Designing a nanobody against a mycobacterial ESAT-6-like protein

The starting design is a 115-residue nanobody (VHH) that rests all three of its binding loops, the CDRs, on a helical surface of its target, an ESAT-6-like protein from Mycobacteriaceae. However believable they look, the structures and binding effects here are computed, not measured.

Target sequence: MSSEGLRVTSERLTATASFADQVADELVNEYQRLADDVIELLDGRWTGAAADACRSAWEEWTEGFRLVVRGLHDEATAMEVSASKYDSADEQGASTIQGSTSTL

Starting nanobody: EVQLVESGGGLVQTGDSLRLSCAASGSTYNFLDMAWFRQAPGKQRELVARVSPVGETEYADFAKVRFTISRDTAKQTVYLQMSSLRPEDTAVYYCAVDDLVRDYWGQGTQVTVSS

The predicted pose of the binder on its target:
């Protein structure tokens, strides 16, 4: 693989990671706008079986949202780590490093 | 950076009450769950109680009767009211909160219950 191919691959990973983080941030912002109103409605002064069911549904929806947001950030982090490995390989390829090893 | 400030710990006698507080600040996101955990010497950290932003609570079995968790969402503060304290409640009590992005832990406050 050429030095140009390694650089292009690293740039694509970094751009995809940035997009994933941006999508996660947009999802957080949408959640926050809705949550302010919903949590005030569900603040515990409304009682009874219907109120309990609404609180449970909101908690389940919120958990799903949290998993998606954290999953996107985790994927972005993994792409950034991979991009840095391609950047390191490109620099090492230009320097012609022999016998270097990491056992860690 | 999110900061958690715990207070209310100390040395008390069997049968006494204590109220722990934890104020959270420094996040741009609404906090979701707020919780208390504890860790006794030589034991693993365990849940004491948690409360959701909509007021749903969960208690460990040992805490169900004697402890009450509550929160003040406007102040972003969670409380643990502990009553009828026993020597086995001696532990470091940790505040824990989360948001959509991360989990956060306090430094812990010591509670010691003497006979």

Numbering is sequential along each chain and follows no antibody scheme. In CDR1, Tyr29, Asn30 and Leu32 meet the region around target Tyr31 and Gln32. In CDR2, Val54 lies against target Ile39 and Leu42, while Ser52 hydrogen-bonds to target Glu59. CDR3 sets Leu100 on a largely hydrophobic patch and holds target Arg70 through backbone hydrogen bonds and a salt bridge.

Every mutation is in the binder. Each round starts from the best design so far, and its mutations are kept only if they are predicted to improve binding.

1. Problem: What does p.Leu32Ile + p.Asp98Lys do? Solution: It is predicted to impair binding. Ile32 keeps leucine's contact with target Thr62 but loses target Tyr31. Where Asp98 made little contact, Lys98 forms a salt bridge with target Glu63, but also brings its positive charge close to target Arg66. Binder residues 99, 100 and 102 lose their backbone bonds to target Arg70, with 99 and 102 switching to target Arg66. These disturbances may outweigh the new bridge.

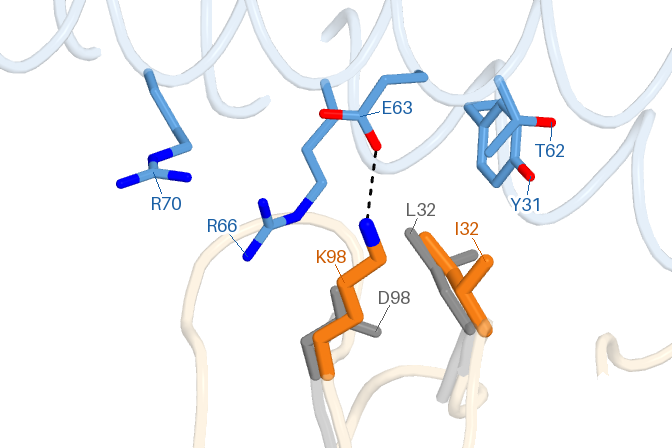
The p.Leu32Ile + p.Asp98Lys sites, with old side chains gray, new ones orange, and target Tyr31, Thr62, Glu63, Arg66 and Arg70 blue. Throughout, dashed lines are the polar contacts of just the one model drawn; a bond that most other predictions lack is treated as absent in the text.

2. Problem: How does p.Asn30Thr + p.Leu100Thr fare? Solution: The pair is predicted to impair binding severely. Asn30 hydrogen-bonds to target Gln32 and Asp36, and Leu100 nestles among target Val28, Tyr31, Phe65 and Arg66. Threonine may be too short for the first job and too polar for the second. The variant has no reliable modelled position, so its own contacts are unknown.

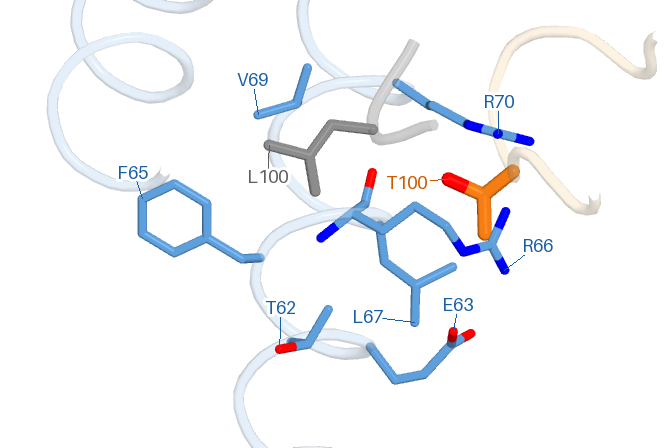
Mutation p.Leu100Thr, overlaid on the earlier pose, with target Phe65, Arg66 and Arg70.

3. Problem: What follows from p.Ser52Thr + p.Leu100Tyr? Solution: Predicted binding is greatly impaired, and no clear arrangement emerges. Threonine's extra methyl could disturb the hydrogen bond to target Glu59, while tyrosine may be too large for leucine's place beside target Phe65.

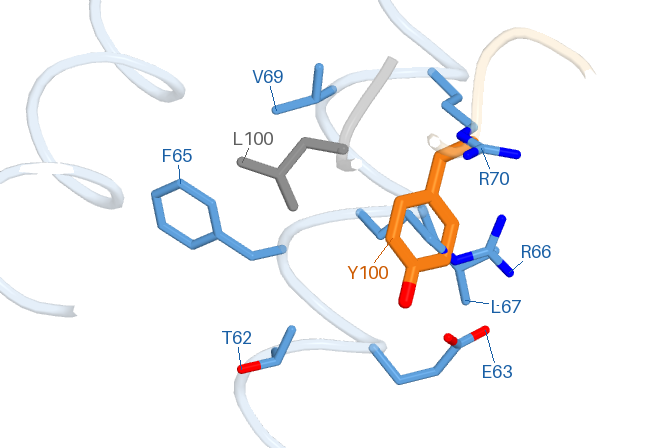
Target Phe65, Arg66 and Val69 around p.Leu100Tyr, laid onto the earlier pose.

4. Problem: What is the effect of p.Val54Lys + p.Asp99Gln? Solution: It is predicted to impair binding sharply, leaving the new contacts uncertain. Lysine brings a positive charge to where valine touches target Ile39, Leu42 and Arg55, plausibly a poor match for hydrophobic and positive neighbours. Asp99 bonds to target Arg70 through its backbone, so glutamine's part is unclear.

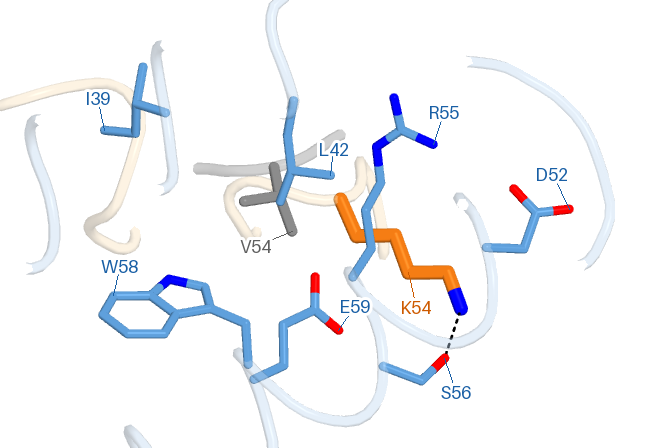
Mutation p.Val54Lys among target Ile39, Leu42, Arg55 and Glu59.

5. Problem: What happens with p.Glu56Lys + p.Arg102Trp? Solution: A large impairment of binding is predicted, with no dependable placement. Reversing the charge at binder position 56 may sacrifice its hydrogen bonds to target Ser56. A bulky tryptophan could also shift the backbone through which Arg102 holds target Arg70.

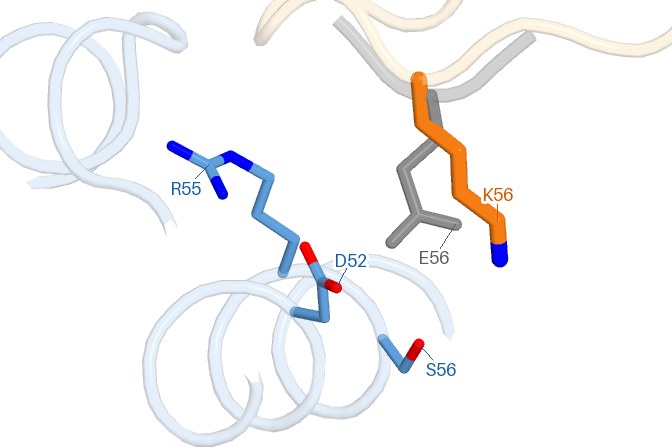
Mutation p.Glu56Lys on the earlier pose, beside target Asp52, Arg55 and Ser56.

6. Problem: How does p.Glu56Asp + p.Val101Gln compare? Solution: It is predicted to impair binding heavily. Aspartate keeps the charge but may fall short of target Ser56. Val101 engages target Arg70 through its backbone, which glutamine could also do, and without a trustworthy structure the cause stays open.

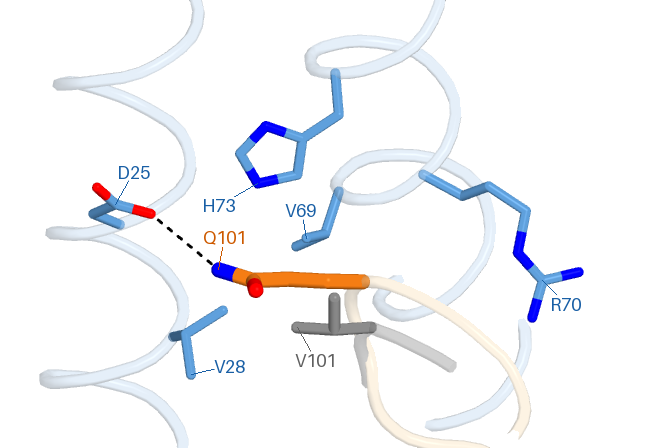
Mutation p.Val101Gln near target Asp25, Val28 and Arg70.

7. Problem: What comes of p.Leu32Glu + p.Arg102Glu? Solution: Together they are predicted to impair binding greatly, and the complex is poorly defined. Leu32 leans on target Tyr31 and Thr62, where burying a carboxylate is probably costly. Glu102 adds another acid to a loop carrying Asp98, Asp99 and Asp103, perhaps distorting it.

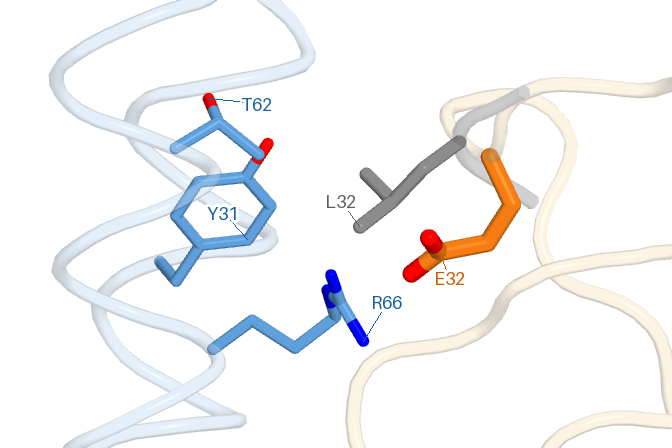
Target Tyr31, Thr62 and Arg66 around p.Leu32Glu.

8. Problem: What does p.Ser52Arg + p.Asp103Gly change? Solution: Modelled binding is severely impaired, with no credible docking. Glycine cannot make Asp103's salt bridge to target Arg70 and may loosen the loop. Arginine could complement target Glu59 in charge, but may not fit in serine's space.

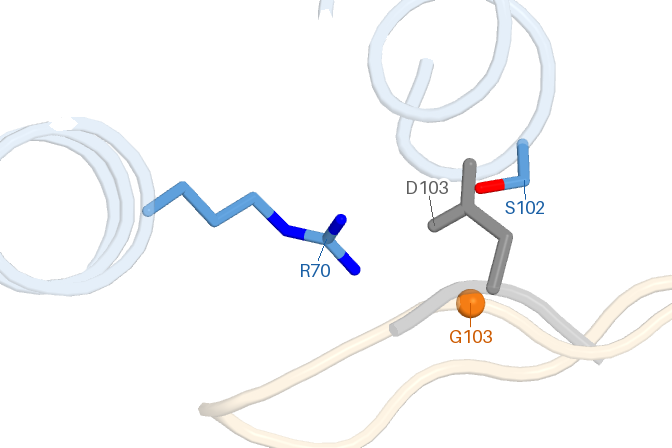
Mutation p.Asp103Gly with target Arg70 and Ser102.

9. Problem: Where does p.Ser52Asn + p.Asp99Pro lead? Solution: It is predicted to impair binding strongly, and the variant's position is unresolved. Asparagine may miss the geometry of serine's bond to target Glu59. Proline restricts the backbone just where Asp99 bonds to target Arg70, possibly turning it away.

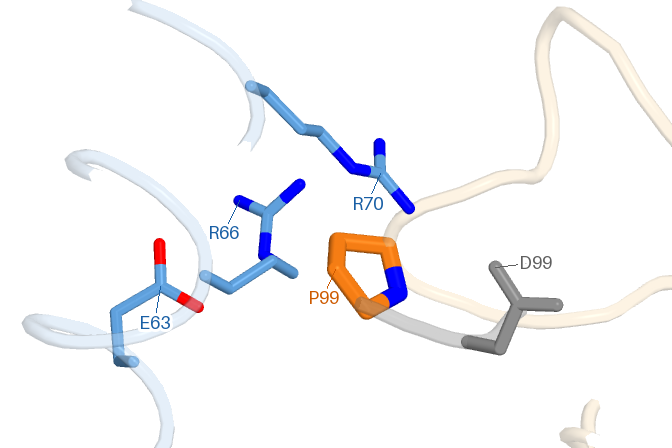
Mutation p.Asp99Pro, superimposed on the earlier pose, with target Glu63, Arg66 and Arg70.

10. Problem: What about p.Asp98Glu + p.Asp103Tyr? Solution: This pair is predicted to impair binding by a wide margin. Asp98 only grazes target Arg66 and Arg70, and glutamate preserves its charge. Tyrosine removes the charge that pairs position 103 with target Arg70, a plausible cost, though no reliable structure confirms it.

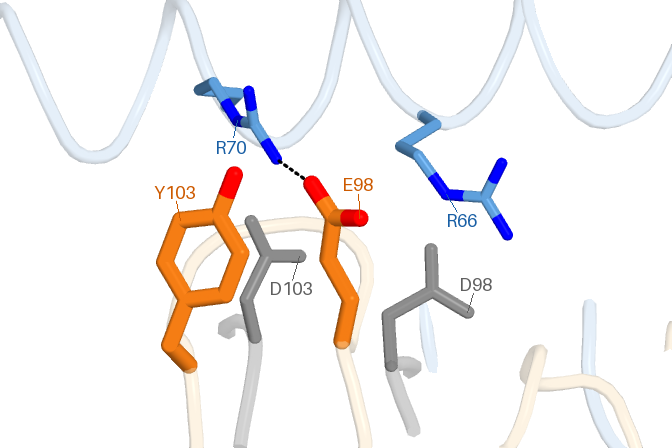
Mutations p.Asp98Glu + p.Asp103Tyr beside target Arg66 and Arg70.

11. Problem: How does the design respond to p.Arg102Asn + p.Asp103Arg? Solution: Its predicted binding is greatly impaired, and its placement becomes doubtful. Both original residues hold target Arg70, Arg102 by its backbone and Asp103 by its charge. Arginine at position 103 could turn that attraction into repulsion.

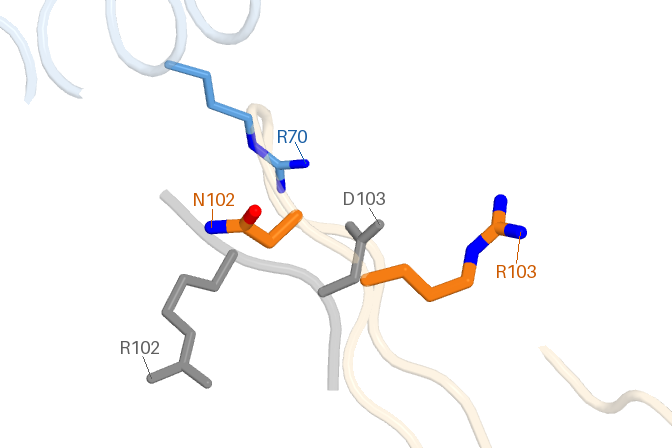
Target Arg70 with p.Arg102Asn + p.Asp103Arg, shown on the earlier pose.

12. Problem: What results from p.Tyr29Met + p.Val54Arg? Solution: The mutations are predicted to impair binding severely and give no convincing complex. Methionine replaces a ring resting on target Val28 and Gln32. Arginine, like lysine in round 4, puts a long positive side chain into a site that may prefer a compact hydrophobic one.

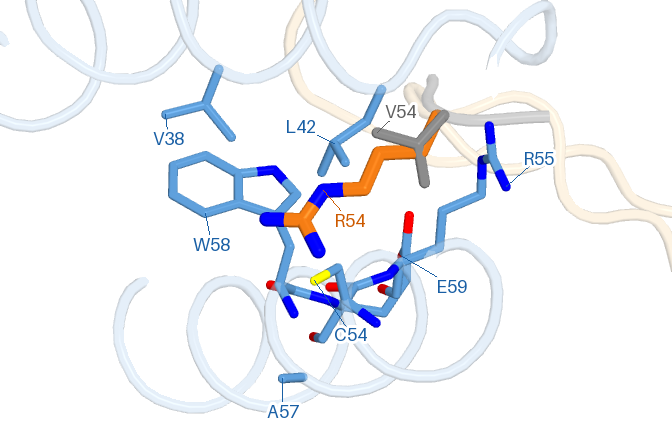
Mutation p.Val54Arg, placed on the earlier pose, near target Leu42, Arg55 and Trp58.

13. Problem: What does p.Thr28Asn + p.Arg102His bring? Solution: It is predicted to impair binding sharply, with no settled orientation. Binder Thr28 only brushes target Gln32, and Arg102 uses its backbone to reach target Arg70, so the contacts do not explain a loss this large.

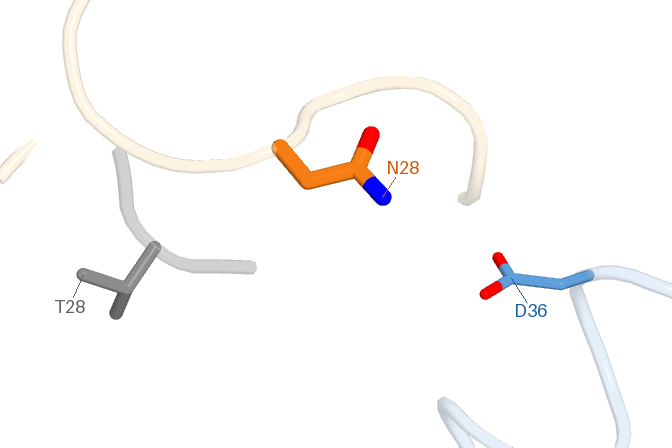
Mutation p.Thr28Asn on the earlier pose, with target Asp36.

14. Problem: How does p.Val54Pro + p.Asp98Ser perform? Solution: A major impairment of binding is predicted, and the new contacts cannot be read reliably. Proline may upset both valine's packing and its backbone bond to target Arg55. Serine removes a negative charge near target Arg66 and Arg70.

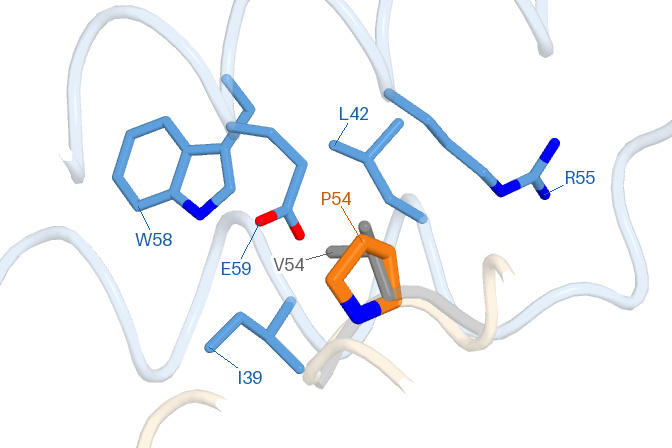
Mutation p.Val54Pro, overlaid on the earlier pose, among target Ile39, Leu42 and Arg55.

15. Problem: What happens with p.Pro53Asn + p.Val101Arg? Solution: The pair is predicted to improve binding. Pro53 scarcely reaches target Ile39, whereas Asn53 lies against it and hydrogen-bonds to target Tyr31 and Trp58. In place of valine's backbone bond to target Arg70, Arg101 makes a salt bridge with target Asp25 and touches target Val28. It has reach and charge that the glutamine of round 6 lacks. Elsewhere, binder Tyr29 gains a hydrogen bond to target Asn29, binder Asp33 a salt bridge to target Arg66, and Val54 a contact with target Trp58. These gains apparently outweigh the hydrogen bonds lost by binder Asn30 and Asp99, though neither mutation can be credited alone. Both carry forward in the new best design so far.

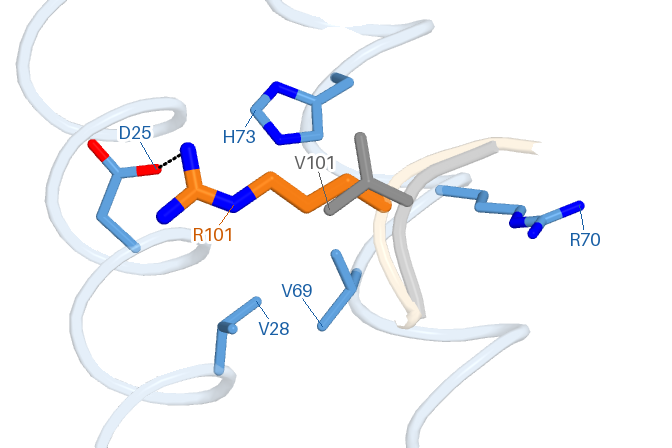
Mutation p.Val101Arg near target Asp25, Val28 and Arg70.

16. Problem: What is the effect of p.Asn53Tyr + p.Val54Tyr? Solution: It is predicted to impair binding greatly. Tyr53 trades the bonds to target Tyr31 and Trp58 for one to target Asp36. Tyr54 touches target Ile39 and bonds to target Trp58, but gives up valine's contacts with target Leu42, Arg55 and Glu59. Binder Ser52 loses its bond to that glutamate, and binder Glu56 brings a like charge near it. The two rings seem to displace CDR2.

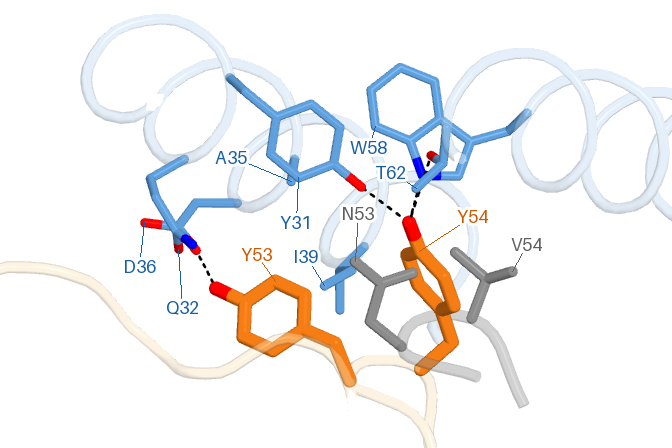
Mutations p.Asn53Tyr + p.Val54Tyr with target Tyr31, Asp36, Ile39 and Trp58.

17. Problem: What follows from p.Tyr29Arg + p.Asp98Glu? Solution: These mutations are predicted to improve binding. Arg29 gives up tyrosine's contacts with target Val28 and Asn29, stays against target Gln32 and forms a salt bridge with target Asp36. Binder Asn30 regains its bond to target Gln32 and settles against target Ala35 and Ile39. Asp98 by now bridges target Arg66 and Arg70; the longer Glu98 lies along and pairs with the former only, while binder Asp33 loses its bridge there. Better charge matching may explain the gain, but the contributions are not separated. Glu98 is evidently tolerated here, which casts suspicion on Tyr103 in round 10. Both mutations are kept.

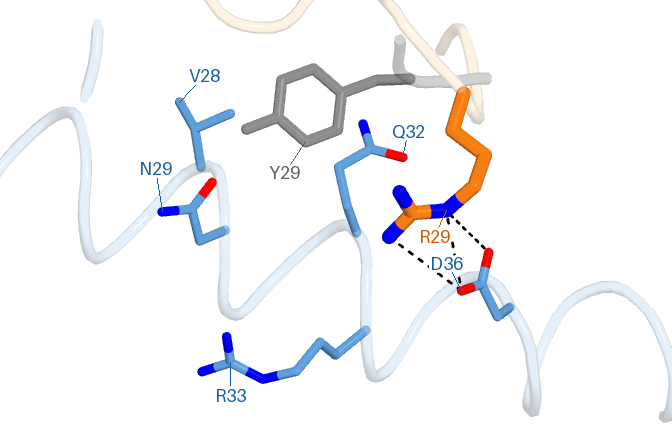
Mutation p.Tyr29Arg beside target Val28, Asn29, Gln32 and Asp36.

18. Problem: How does p.Ser52Tyr + p.Val54Leu fare? Solution: It is predicted to impair binding severely. Tyr52 loses serine's hydrogen bond to target Glu59 and finds no lasting contact. Leu54 retains most of valine's packing, but loses target Glu59 and the backbone bond to target Arg55. A new salt bridge from Glu98 to target Arg70 apparently cannot offset the looser hold of CDR2.

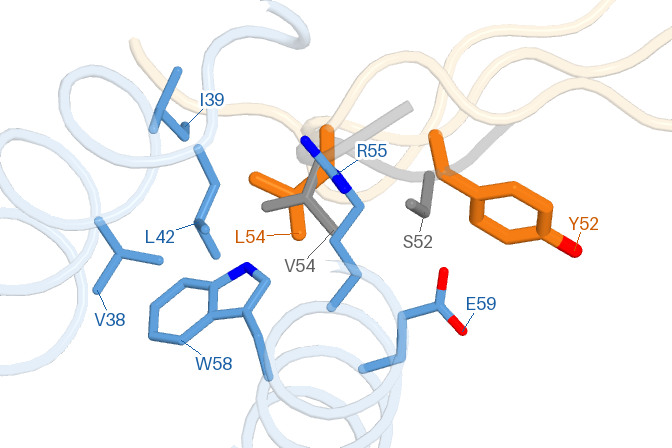
Mutations p.Ser52Tyr + p.Val54Leu among target Ile39, Leu42, Arg55, Trp58 and Glu59.

The best design overall comes from round 17 and carries p.Tyr29Arg + p.Pro53Asn + p.Asp98Glu + p.Val101Arg. It is predicted to bind far better than the starting design, with moderate confidence in the modelled interface.

Final nanobody: EVQLVESGGGLVQTGDSLRLSCAASGSTRNFLDMAWFRQAPGKQRELVARVSNVGETEYADFAKVRFTISRDTAKQTVYLQMSSLRPEDTAVYYCAVEDLRRDYWGQGTQVTVSS

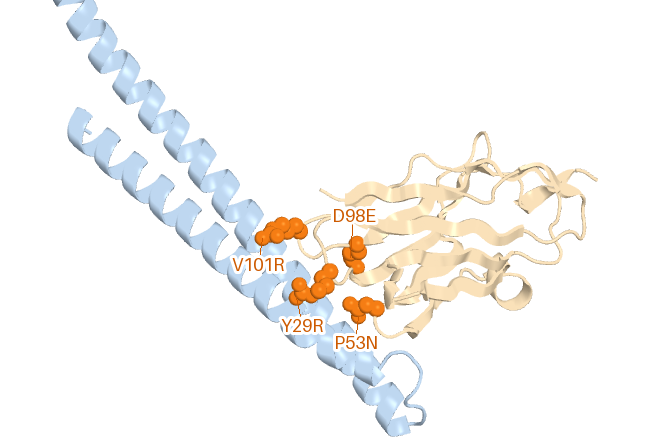
The whole final complex, with the target pale blue, the binder pale orange and the side chains that differ from the start as orange spheres.

Against this target, the predictions favor modestly sized hydrophobic anchors: Leu32 against target Tyr31 and Thr62, Val54 against target Ile39, Leu42 and Trp58, and Leu100 against target Val28, Tyr31, Phe65 and Val69. Beside them, they favor small hydrogen-bonding side chains: Asn30 for target Gln32 and Asp36, Ser52 for target Glu59, and Asn53 for target Tyr31 and Trp58.

They also favor complementary charges, with Arg29 and Arg101 meeting target Asp36 and Asp25, and Glu98 and Asp103 meeting target Arg66 and Arg70. They argue against charge, bulk or proline at binder position 54, enlarging Ser52, replacing either leucine anchor, removing the acid at 103, or disturbing the CDR3 backbone around target Arg70. Because every mutation is tested with a partner, each of these single-position preferences remains an inference.